Biochemist: The target is a bacterial DUF4258 domain-containing protein: MELPDQQAFIDRKARENIEHPDGTQMDGSRHAITEMIQDQLTRSEVETALADCEIIEDYPTTHRSLPDCLVLGRLPNTQPLHAVAAIDEARDRIFVVTIYRPSPKRWEHDWRTRKSLLS

The starting nanobody, numbered sequentially along its chain, is: QVQLQESGGGLVQPGGSLRLSCAASGFTSNVRQMSWVRQAPGEGREWVSSIYPRINRIYYADSVKGRFTIARDNVKNTLYLLMDSLKSDDTAVYYCARVLYDTGVISWGQGTQVTVSS

This is the structural model for those sequences.
């Protein structure tokens, strides 16, 4: 699946999840759920940010893993949100592996460009 | 760079109403999010309300729910904040903010002063 098709898949499933938030369109790992609680993010805020997000990095797959990507979205309070999302074509769903607020120590002000390792 | 210009601020008594406007010059497409953020004297910025035009979602801070209404006029490319039941705690400079797709940077207006005083 090419990058434009990956973005279209995420957009479709995340928007369908807003209409039918029953876990069949989008589900999350126990780790991602724990991160939401620790960061005091509601499910509604995260689902909204992901429904209107951009893929900013592709991650190499292993033989046994789904294609993963890093997405950038915006929380209602204007803060950036990053999530690692796996594309599960076979189950026609997104699986959220991890969620975090990007750090300005590691990311430029656009939240999509990594800072140099030598800085 | 797109310019954002707020207007409609002023002096109002407690319990009063006010409508803020934010005019955006240029294009109306490619908008991820528009927001109102306020700053009281000597305090940090406090988020008030946001709208996501593409997915038709609106959010309010708990402190303003039921009193404030955010609205967007796509034809005029203008964001509004309708403020009812104003309290002295609402006294602040109110800023319009805009996030476009493609950038992660928030564009800010110059702000408009709202003063709620007897």
């Amino acid at each position: 699946m090419e990058l434009p098709d990956q973005q279209a898949f995420i957009d479709r499933k995340a928007r369908e999840n807003i209409e039918h938030p029953d876990g069949t369109q989008m589900d999350g790992s126990r780790h991602a759920i724990t991160e939401m609680i620790q960061d005091q993010l509601t499910r509604s805020e995260v689902e909204t940010a992901l429904a209107d997000c951009e893929i900013i990095e592709d991650y190499p797959t292993t033989h046994r893993s789904l294609p993963d990507c890093l997405v950038l979205g915006r929380l209602p309070n204007t803060q950036p949100l990053h999530a690692v999302a796996a594309i599960d074509e076979a189950r026609d769903r997104i699986f959220v592996v991890t969620i975090y607020r990007p750090s300005p120590k590691r990311w430029e002000h656009d939240w999509r460009t990594r800072k140099s390792l030598l800085s | 760079q797109v310019q954002l210009q707020e207007s409609g601020g002023g002096l109002v008594q407690p319990g009063g109403s006010l409508r803020l406007s934010c005019a955006a010059s240029g294009f109306t497409s490619n908008v991820r999010q528009m927001s109102w953020v306020r700053q009281a004297p000597g305090e940090g910025r406090e988020w008030v309300s946001s709208i996501y035009p593409r997915i038709n979602r609106i959010y309010y801070a708990d402190s303003v729910k039921g009193r404030f209404t955010i609205a967007r006029d796509n034809v005029k490319n203008t964001l509004y904040l309708l403020m009812d039941s104003l309290k002295s705690d609402d006294t602040a400079v109110y800023y319009c903010a805009r996030v476009l797709y493609d950038t992660g940077v928030i564009s800010w207006g110059q702000g408009t002063q709202v003063t709620v005083s007897s």

Structural biologist: Every structure and outcome we discuss is a computed prediction, untested at the bench.

Biochemist: In the binder's CDR1, Gln33 hydrogen-bonds to the target backbone at Leu75 and Pro76 and rests against Thr78. Would p.Gln33Asp make it bind any differently?

Structural biologist: Yes, far more weakly, by prediction. No reliable binding arrangement emerges. Aspartate is shorter and cannot donate hydrogen bonds, so it probably suits that backbone poorly.

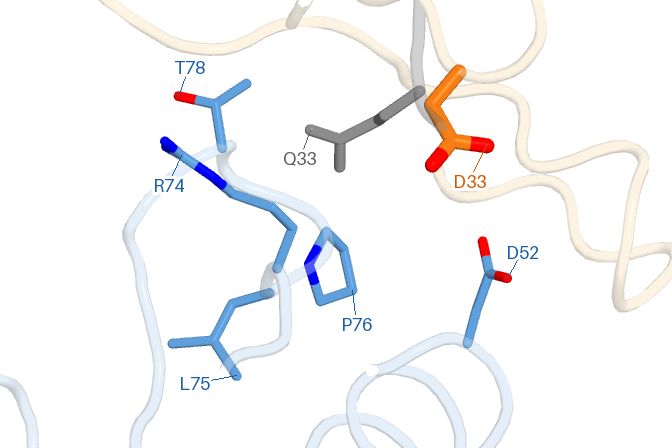
The p.Gln33Asp mutant overlaid on the parent's pose, with the old side chain gray, the new one orange, and target residues, including Leu75, Pro76 and Thr78, blue. Only one of the repeated predictions is pictured each time, with dashes for its possible hydrogen bonds; some don't hold up in repeat predictions, and the text doesn't count them.

Biochemist: Tyr52 in CDR2 lies against target Thr48 and Pro76 and bonds to the backbone of Arg74 and Leu75. Would p.Tyr52Gln compromise the hold?

Structural biologist: Yes, the predicted hold weakens. Glutamine only grazes target Thr48 and Arg74. Binder Arg54 gains salt bridges to target Asp11 and Asp52, but these apparently cannot replace tyrosine's packing and hydrogen bonds.

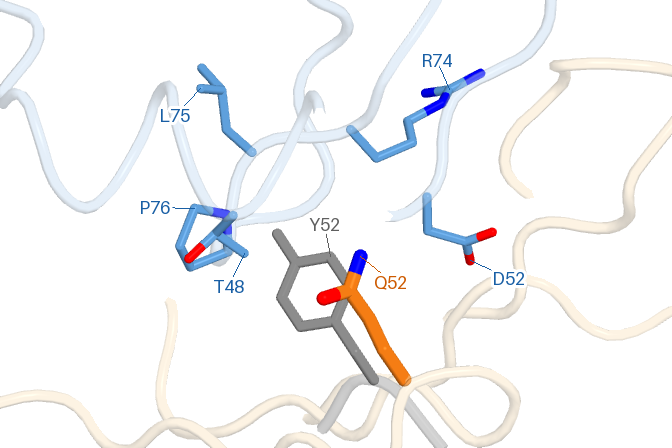
The p.Tyr52Gln change beside target Thr48, Arg74, Leu75 and Pro76.

Biochemist: Binder Arg32 contacts target Asp52, Glu54 and Arg74, Gln33 has its backbone bonds, and Ser35 skims target Pro76 and Thr78. With p.Arg32Thr, p.Gln33Gly and p.Ser35Glu, is the binder stronger or weaker?

Structural biologist: Much weaker in the predictions, with no dependable pose. Losing the salt bridge to target Glu54 and those backbone bonds could explain it, though the changes aren't separable.

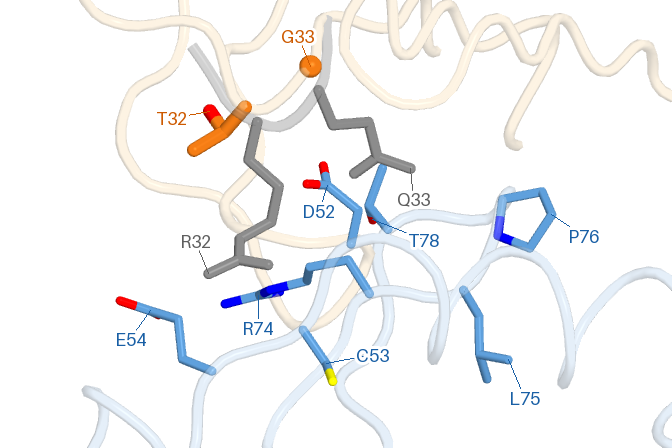
The p.Arg32Thr and p.Gln33Gly changes overlaid on the parent's pose, near target Asp52, Glu54 and Pro76.

Biochemist: Tyr101 in CDR3 presses against target Asp52 and hydrogen-bonds to it. If I drop p.Tyr101Ser from the panel, do I miss a better binder?

Structural biologist: Yes, keep it; predicted binding improves, and it becomes the parent sequence. Serine merely brushes target Glu54, while binder Arg54 gains a salt bridge to target Asp52. Removing the ring may free that aspartate for a charged partner.

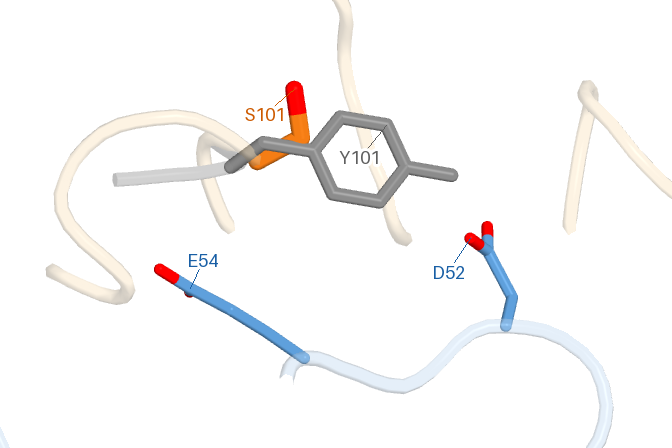
The p.Tyr101Ser change with target Asp52 and Glu54.

Biochemist: Binder Tyr52 sits against target Thr48 and Pro76, Arg54 pairs with target Asp52 near Arg15, and Gly104's backbone bonds to target Arg74. Does the mutant with p.Tyr52Trp, p.Arg54Asn and p.Gly104Asp retain less affinity?

Structural biologist: Yes, it is expected to retain less. Tryptophan packs broadly and Asp104 forms a salt bridge with target Arg74, but tyrosine's hydrogen bonds and the bridge to target Asp52 disappear. The losses may outweigh the gains.

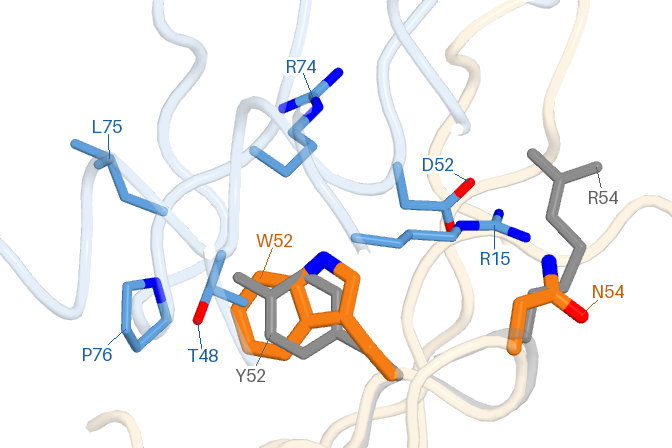
The p.Tyr52Trp and p.Arg54Asn changes near target Arg15, Thr48, Asp52 and Pro76.

Biochemist: Binder Arg32 pairs with target Glu54, while Ser50 and Tyr52 bond to the target backbone from Arg74 to Pro76. Would p.Arg32Trp, p.Ser50Tyr and p.Tyr52Thr together alter binding?

Structural biologist: Yes, modelled binding falls sharply, and no convincing complex forms. Replacing several polar anchors, two with bulky rings, plausibly spoils the fit.

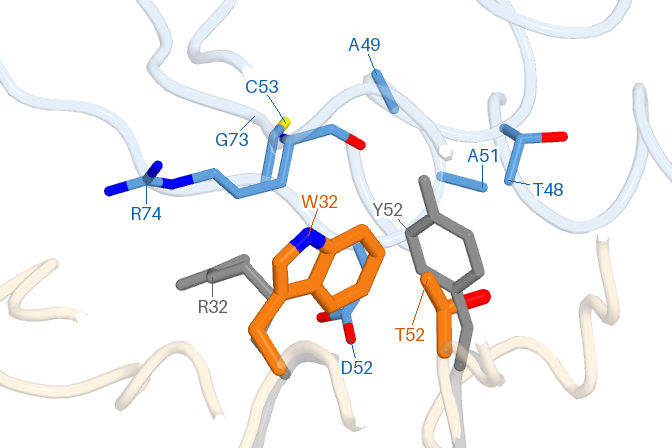
The p.Arg32Trp and p.Tyr52Thr changes overlaid on the parent's pose, near target Thr48, Asp52 and Arg74.

Biochemist: Take CDR2's Ser50 alone, with its bond to the backbone of target Pro76. Would p.Ser50Met loosen the grip?

Structural biologist: Yes, severely, according to the predictions, which cannot place the binder reliably. Methionine lacks the hydroxyl and is probably too large here.

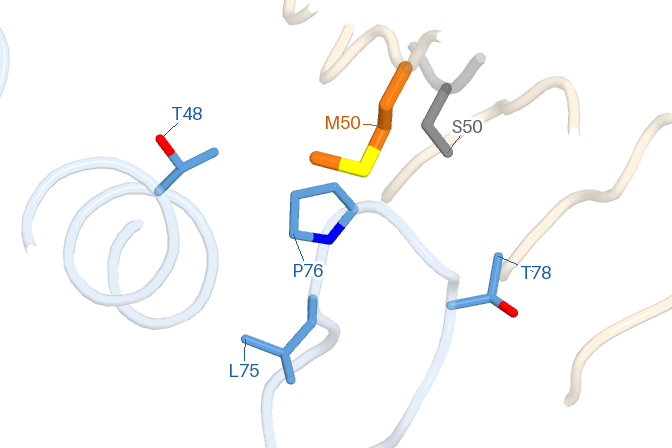
The p.Ser50Met change near target Leu75, Pro76 and Thr78.

Biochemist: Val99 in CDR3 leans on target Arg74. Is the p.Val99Ser mutant stronger or weaker than the parent sequence?

Structural biologist: Stronger, as computed, so it is carried forward. Serine hardly reaches target Arg74, while binder Ile55 now meets target Thr48 and binder Arg57 bonds to target Ile18's backbone. A smaller residue may let the binder settle differently.

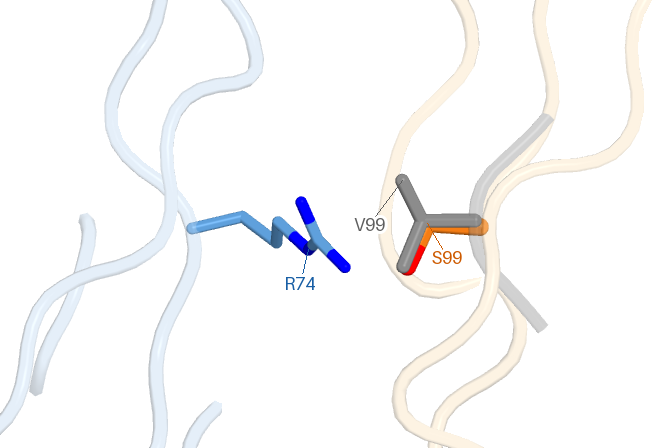
The p.Val99Ser change beside target Arg74.

Biochemist: CDR2's Tyr59 hydrogen-bonds to target Ser44 and Thr48 and covers Thr48 and Pro76. I'm tempted to drop p.Tyr59Arg. Would I miss an improvement?

Structural biologist: No, drop it; predicted binding declines steeply. Arginine still bonds to both residues and touches Pro76, but packing on target Thr48 is lost here and from binder Ile55 and Arg57. The ring probably helps seat this whole patch.

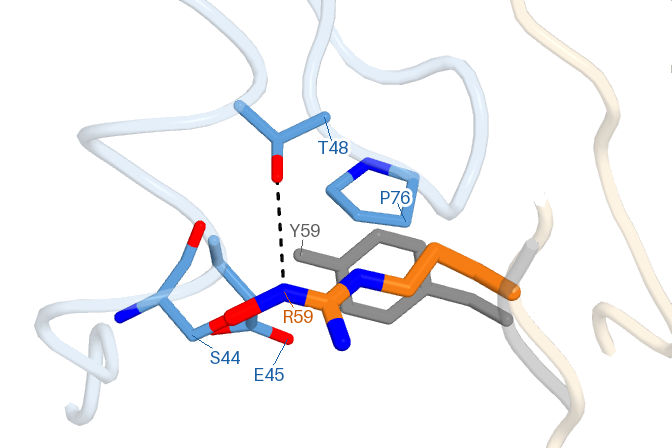
The p.Tyr59Arg change with target Ser44, Thr48 and Pro76.

Biochemist: Arg57 in CDR2 touches target Ile18 and Thr48 and bonds to Ile18's backbone. Does p.Arg57Val leave less affinity?

Structural biologist: No, predicted affinity is about the same, and the parent sequence stays. Valine keeps only the Thr48 contact, suggesting that the backbone bond is dispensable.

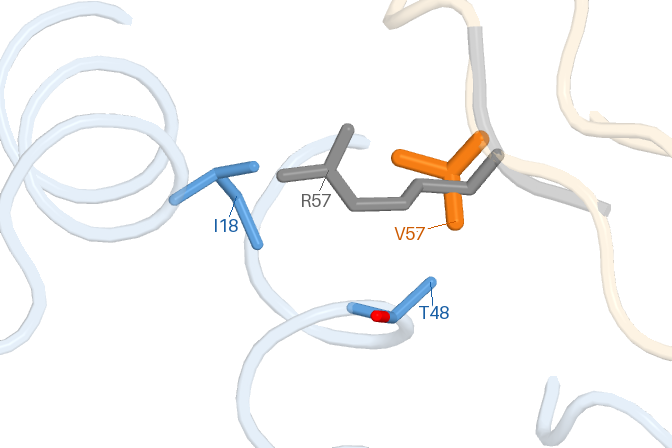
The p.Arg57Val change beside target Ile18 and Thr48.

Biochemist: Would p.Arg57Lys, at that same contact with target Ile18 and Thr48, make any difference to binding?

Structural biologist: Essentially none is predicted, so it isn't adopted. Lysine touches both without the hydrogen bond, again suggesting that packing suffices.

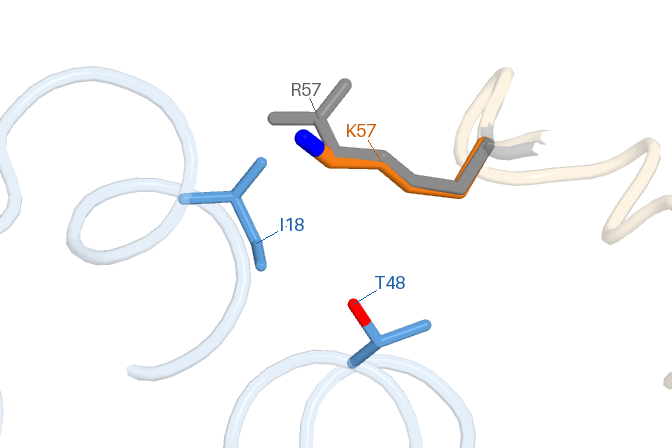
The p.Arg57Lys change beside target Ile18 and Thr48.

Biochemist: Back to binder Tyr52, which spans target Thr48, Pro76 and the nearby backbone. Would p.Tyr52Ser compromise the hold?

Structural biologist: Yes, the expected loss is large, with no trustworthy pose. Serine keeps a hydroxyl but presumably lacks the reach and packing surface that the ring supplies.

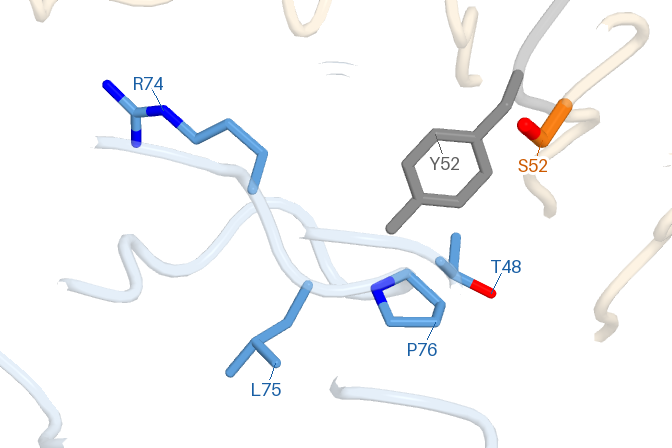
The p.Tyr52Ser change near target Thr48, Arg74, Leu75 and Pro76.

Biochemist: Binder Arg57 meets target Ile18 and Thr48, Asp102 grazes target Glu54 and Arg112, and Gly104 bonds to target Arg74. Is the mutant combining p.Arg57Lys, p.Asp102Tyr and p.Gly104Ser stronger or weaker?

Structural biologist: Neither; modelled binding is equivalent, so the parent sequence stands. Lysine keeps the packing, tyrosine stays peripheral, and serine adds hydrogen bonds to target Asp110 and Arg112. Binder Val105 loses contact with Asp110, perhaps offsetting that gain.

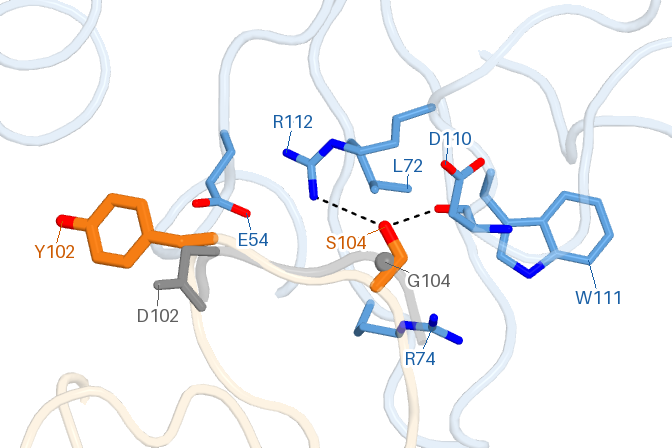
The p.Gly104Ser and p.Asp102Tyr changes near target Glu54, Arg74, Asp110 and Arg112.

Biochemist: Again replacing the arginine against target Ile18 and Thr48, there is p.Arg57Trp. Would skipping it cost me a better binder?

Structural biologist: No, skip it; computed binding is far worse. Tryptophan touches both residues, but binder Ile55 loses target Thr48 and Ala51. Since valine and lysine are tolerated, the broad, rigid ring may be displacing its neighbor.

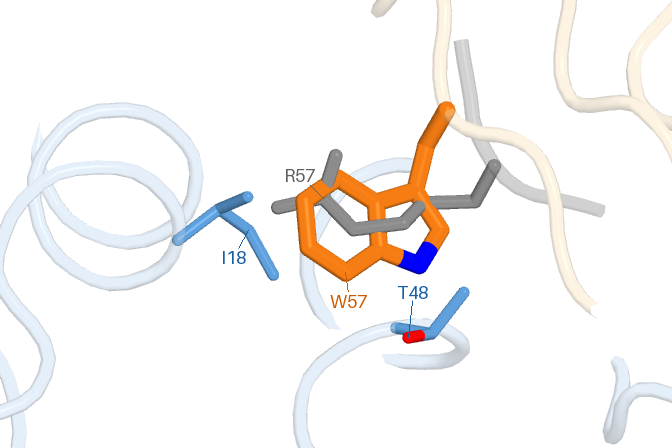
The p.Arg57Trp change beside target Ile18 and Thr48.

Biochemist: Binder Ser35 scarcely reaches target Pro76 and Thr78, Arg57 lies on target Ile18 and Thr48, and CDR3's Ile106 on target Arg74. Do p.Ser35Tyr, p.Arg57Leu and p.Ile106Leu leave less affinity?

Structural biologist: No, predicted affinity rises, and this becomes the parent sequence. Tyr35 bonds to target Leu75's backbone and rests on Thr78, both leucines preserve the packing, and binder Arg32 gains a salt bridge to target Asp52. Tyrosine may fill a gap, but no mutant isolates its contribution.

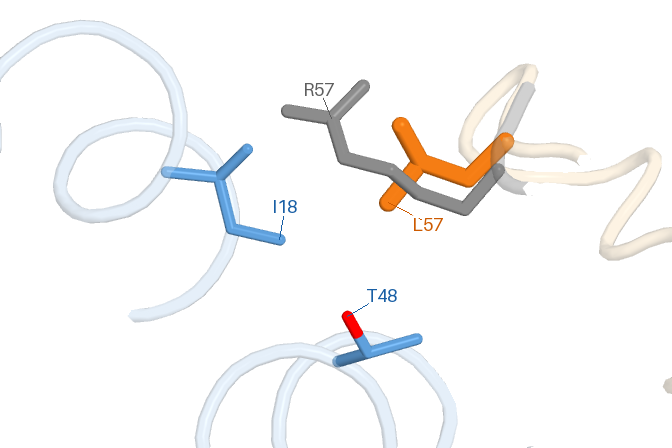
The p.Arg57Leu change beside target Ile18 and Thr48.

Biochemist: Binder Tyr35 now engages target Leu75 and Thr78, Leu100 brushes target Glu54, and Leu106 meets target Arg74. Would p.Tyr35His, p.Leu100His and p.Leu106Glu shift binding?

Structural biologist: Yes, it is predicted to be much weaker. His35 keeps target Thr78 but loses the backbone bond, His100 makes no lasting contact, and Glu106 forms a salt bridge with target Arg74. That bridge seemingly cannot repay the lost bonding and nonpolar packing.

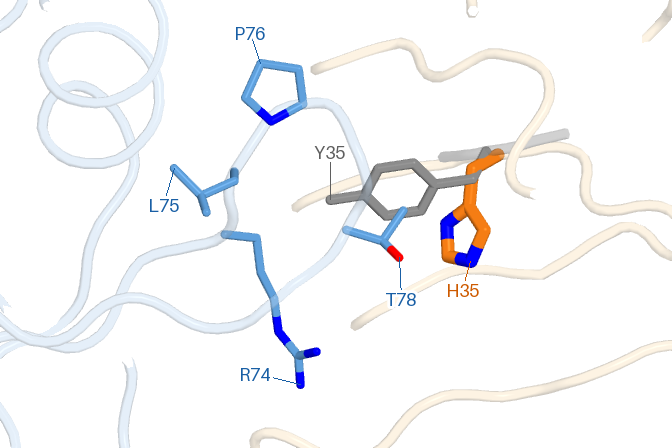
The p.Tyr35His change near target Leu75, Pro76 and Thr78.

Biochemist: Which sequence comes out best overall?

Structural biologist: The one carrying p.Ser35Tyr, p.Arg57Leu, p.Val99Ser, p.Tyr101Ser and p.Ile106Leu, predicted to bind far better than the start: QVQLQESGGGLVQPGGSLRLSCAASGFTSNVRQMYWVRQAPGEGREWVSSIYPRINLIYYADSVKGRFTIARDNVKNTLYLLMDSLKSDDTAVYYCARSLSDTGVLSWGQGTQVTVSS

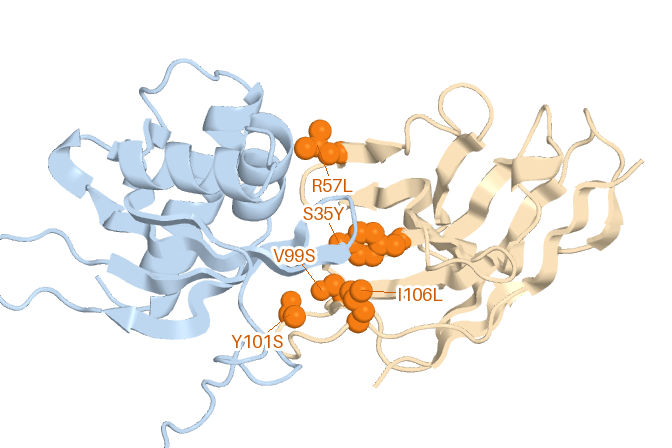
The whole final complex, with the target pale blue, the binder pale orange, and side chains differing from the start as orange spheres.

Biochemist: So what does this target want from a binder?

Structural biologist: The predictions favor hydrogen bonds to the target backbone from Arg74 to Pro76, supplied by binder Tyr35, framework Trp47, a small Ser50 and Tyr52. Binder Tyr59 covers target Thr48 and Pro76. The target's acidic Asp52 and Glu54 pair with binder Arg32, supported by the polar Gln33.

On the binder, they also favor small serines at 99 and 101 and an aliphatic residue at 106, while position 57 accepts several nonaromatic side chains. They argue against losing the tyrosine at 52 or 59, aspartate at 33, bulk at 50 and tryptophan at 57. An added salt bridge or hydrogen bond need not improve predicted binding when existing contacts are lost along the way.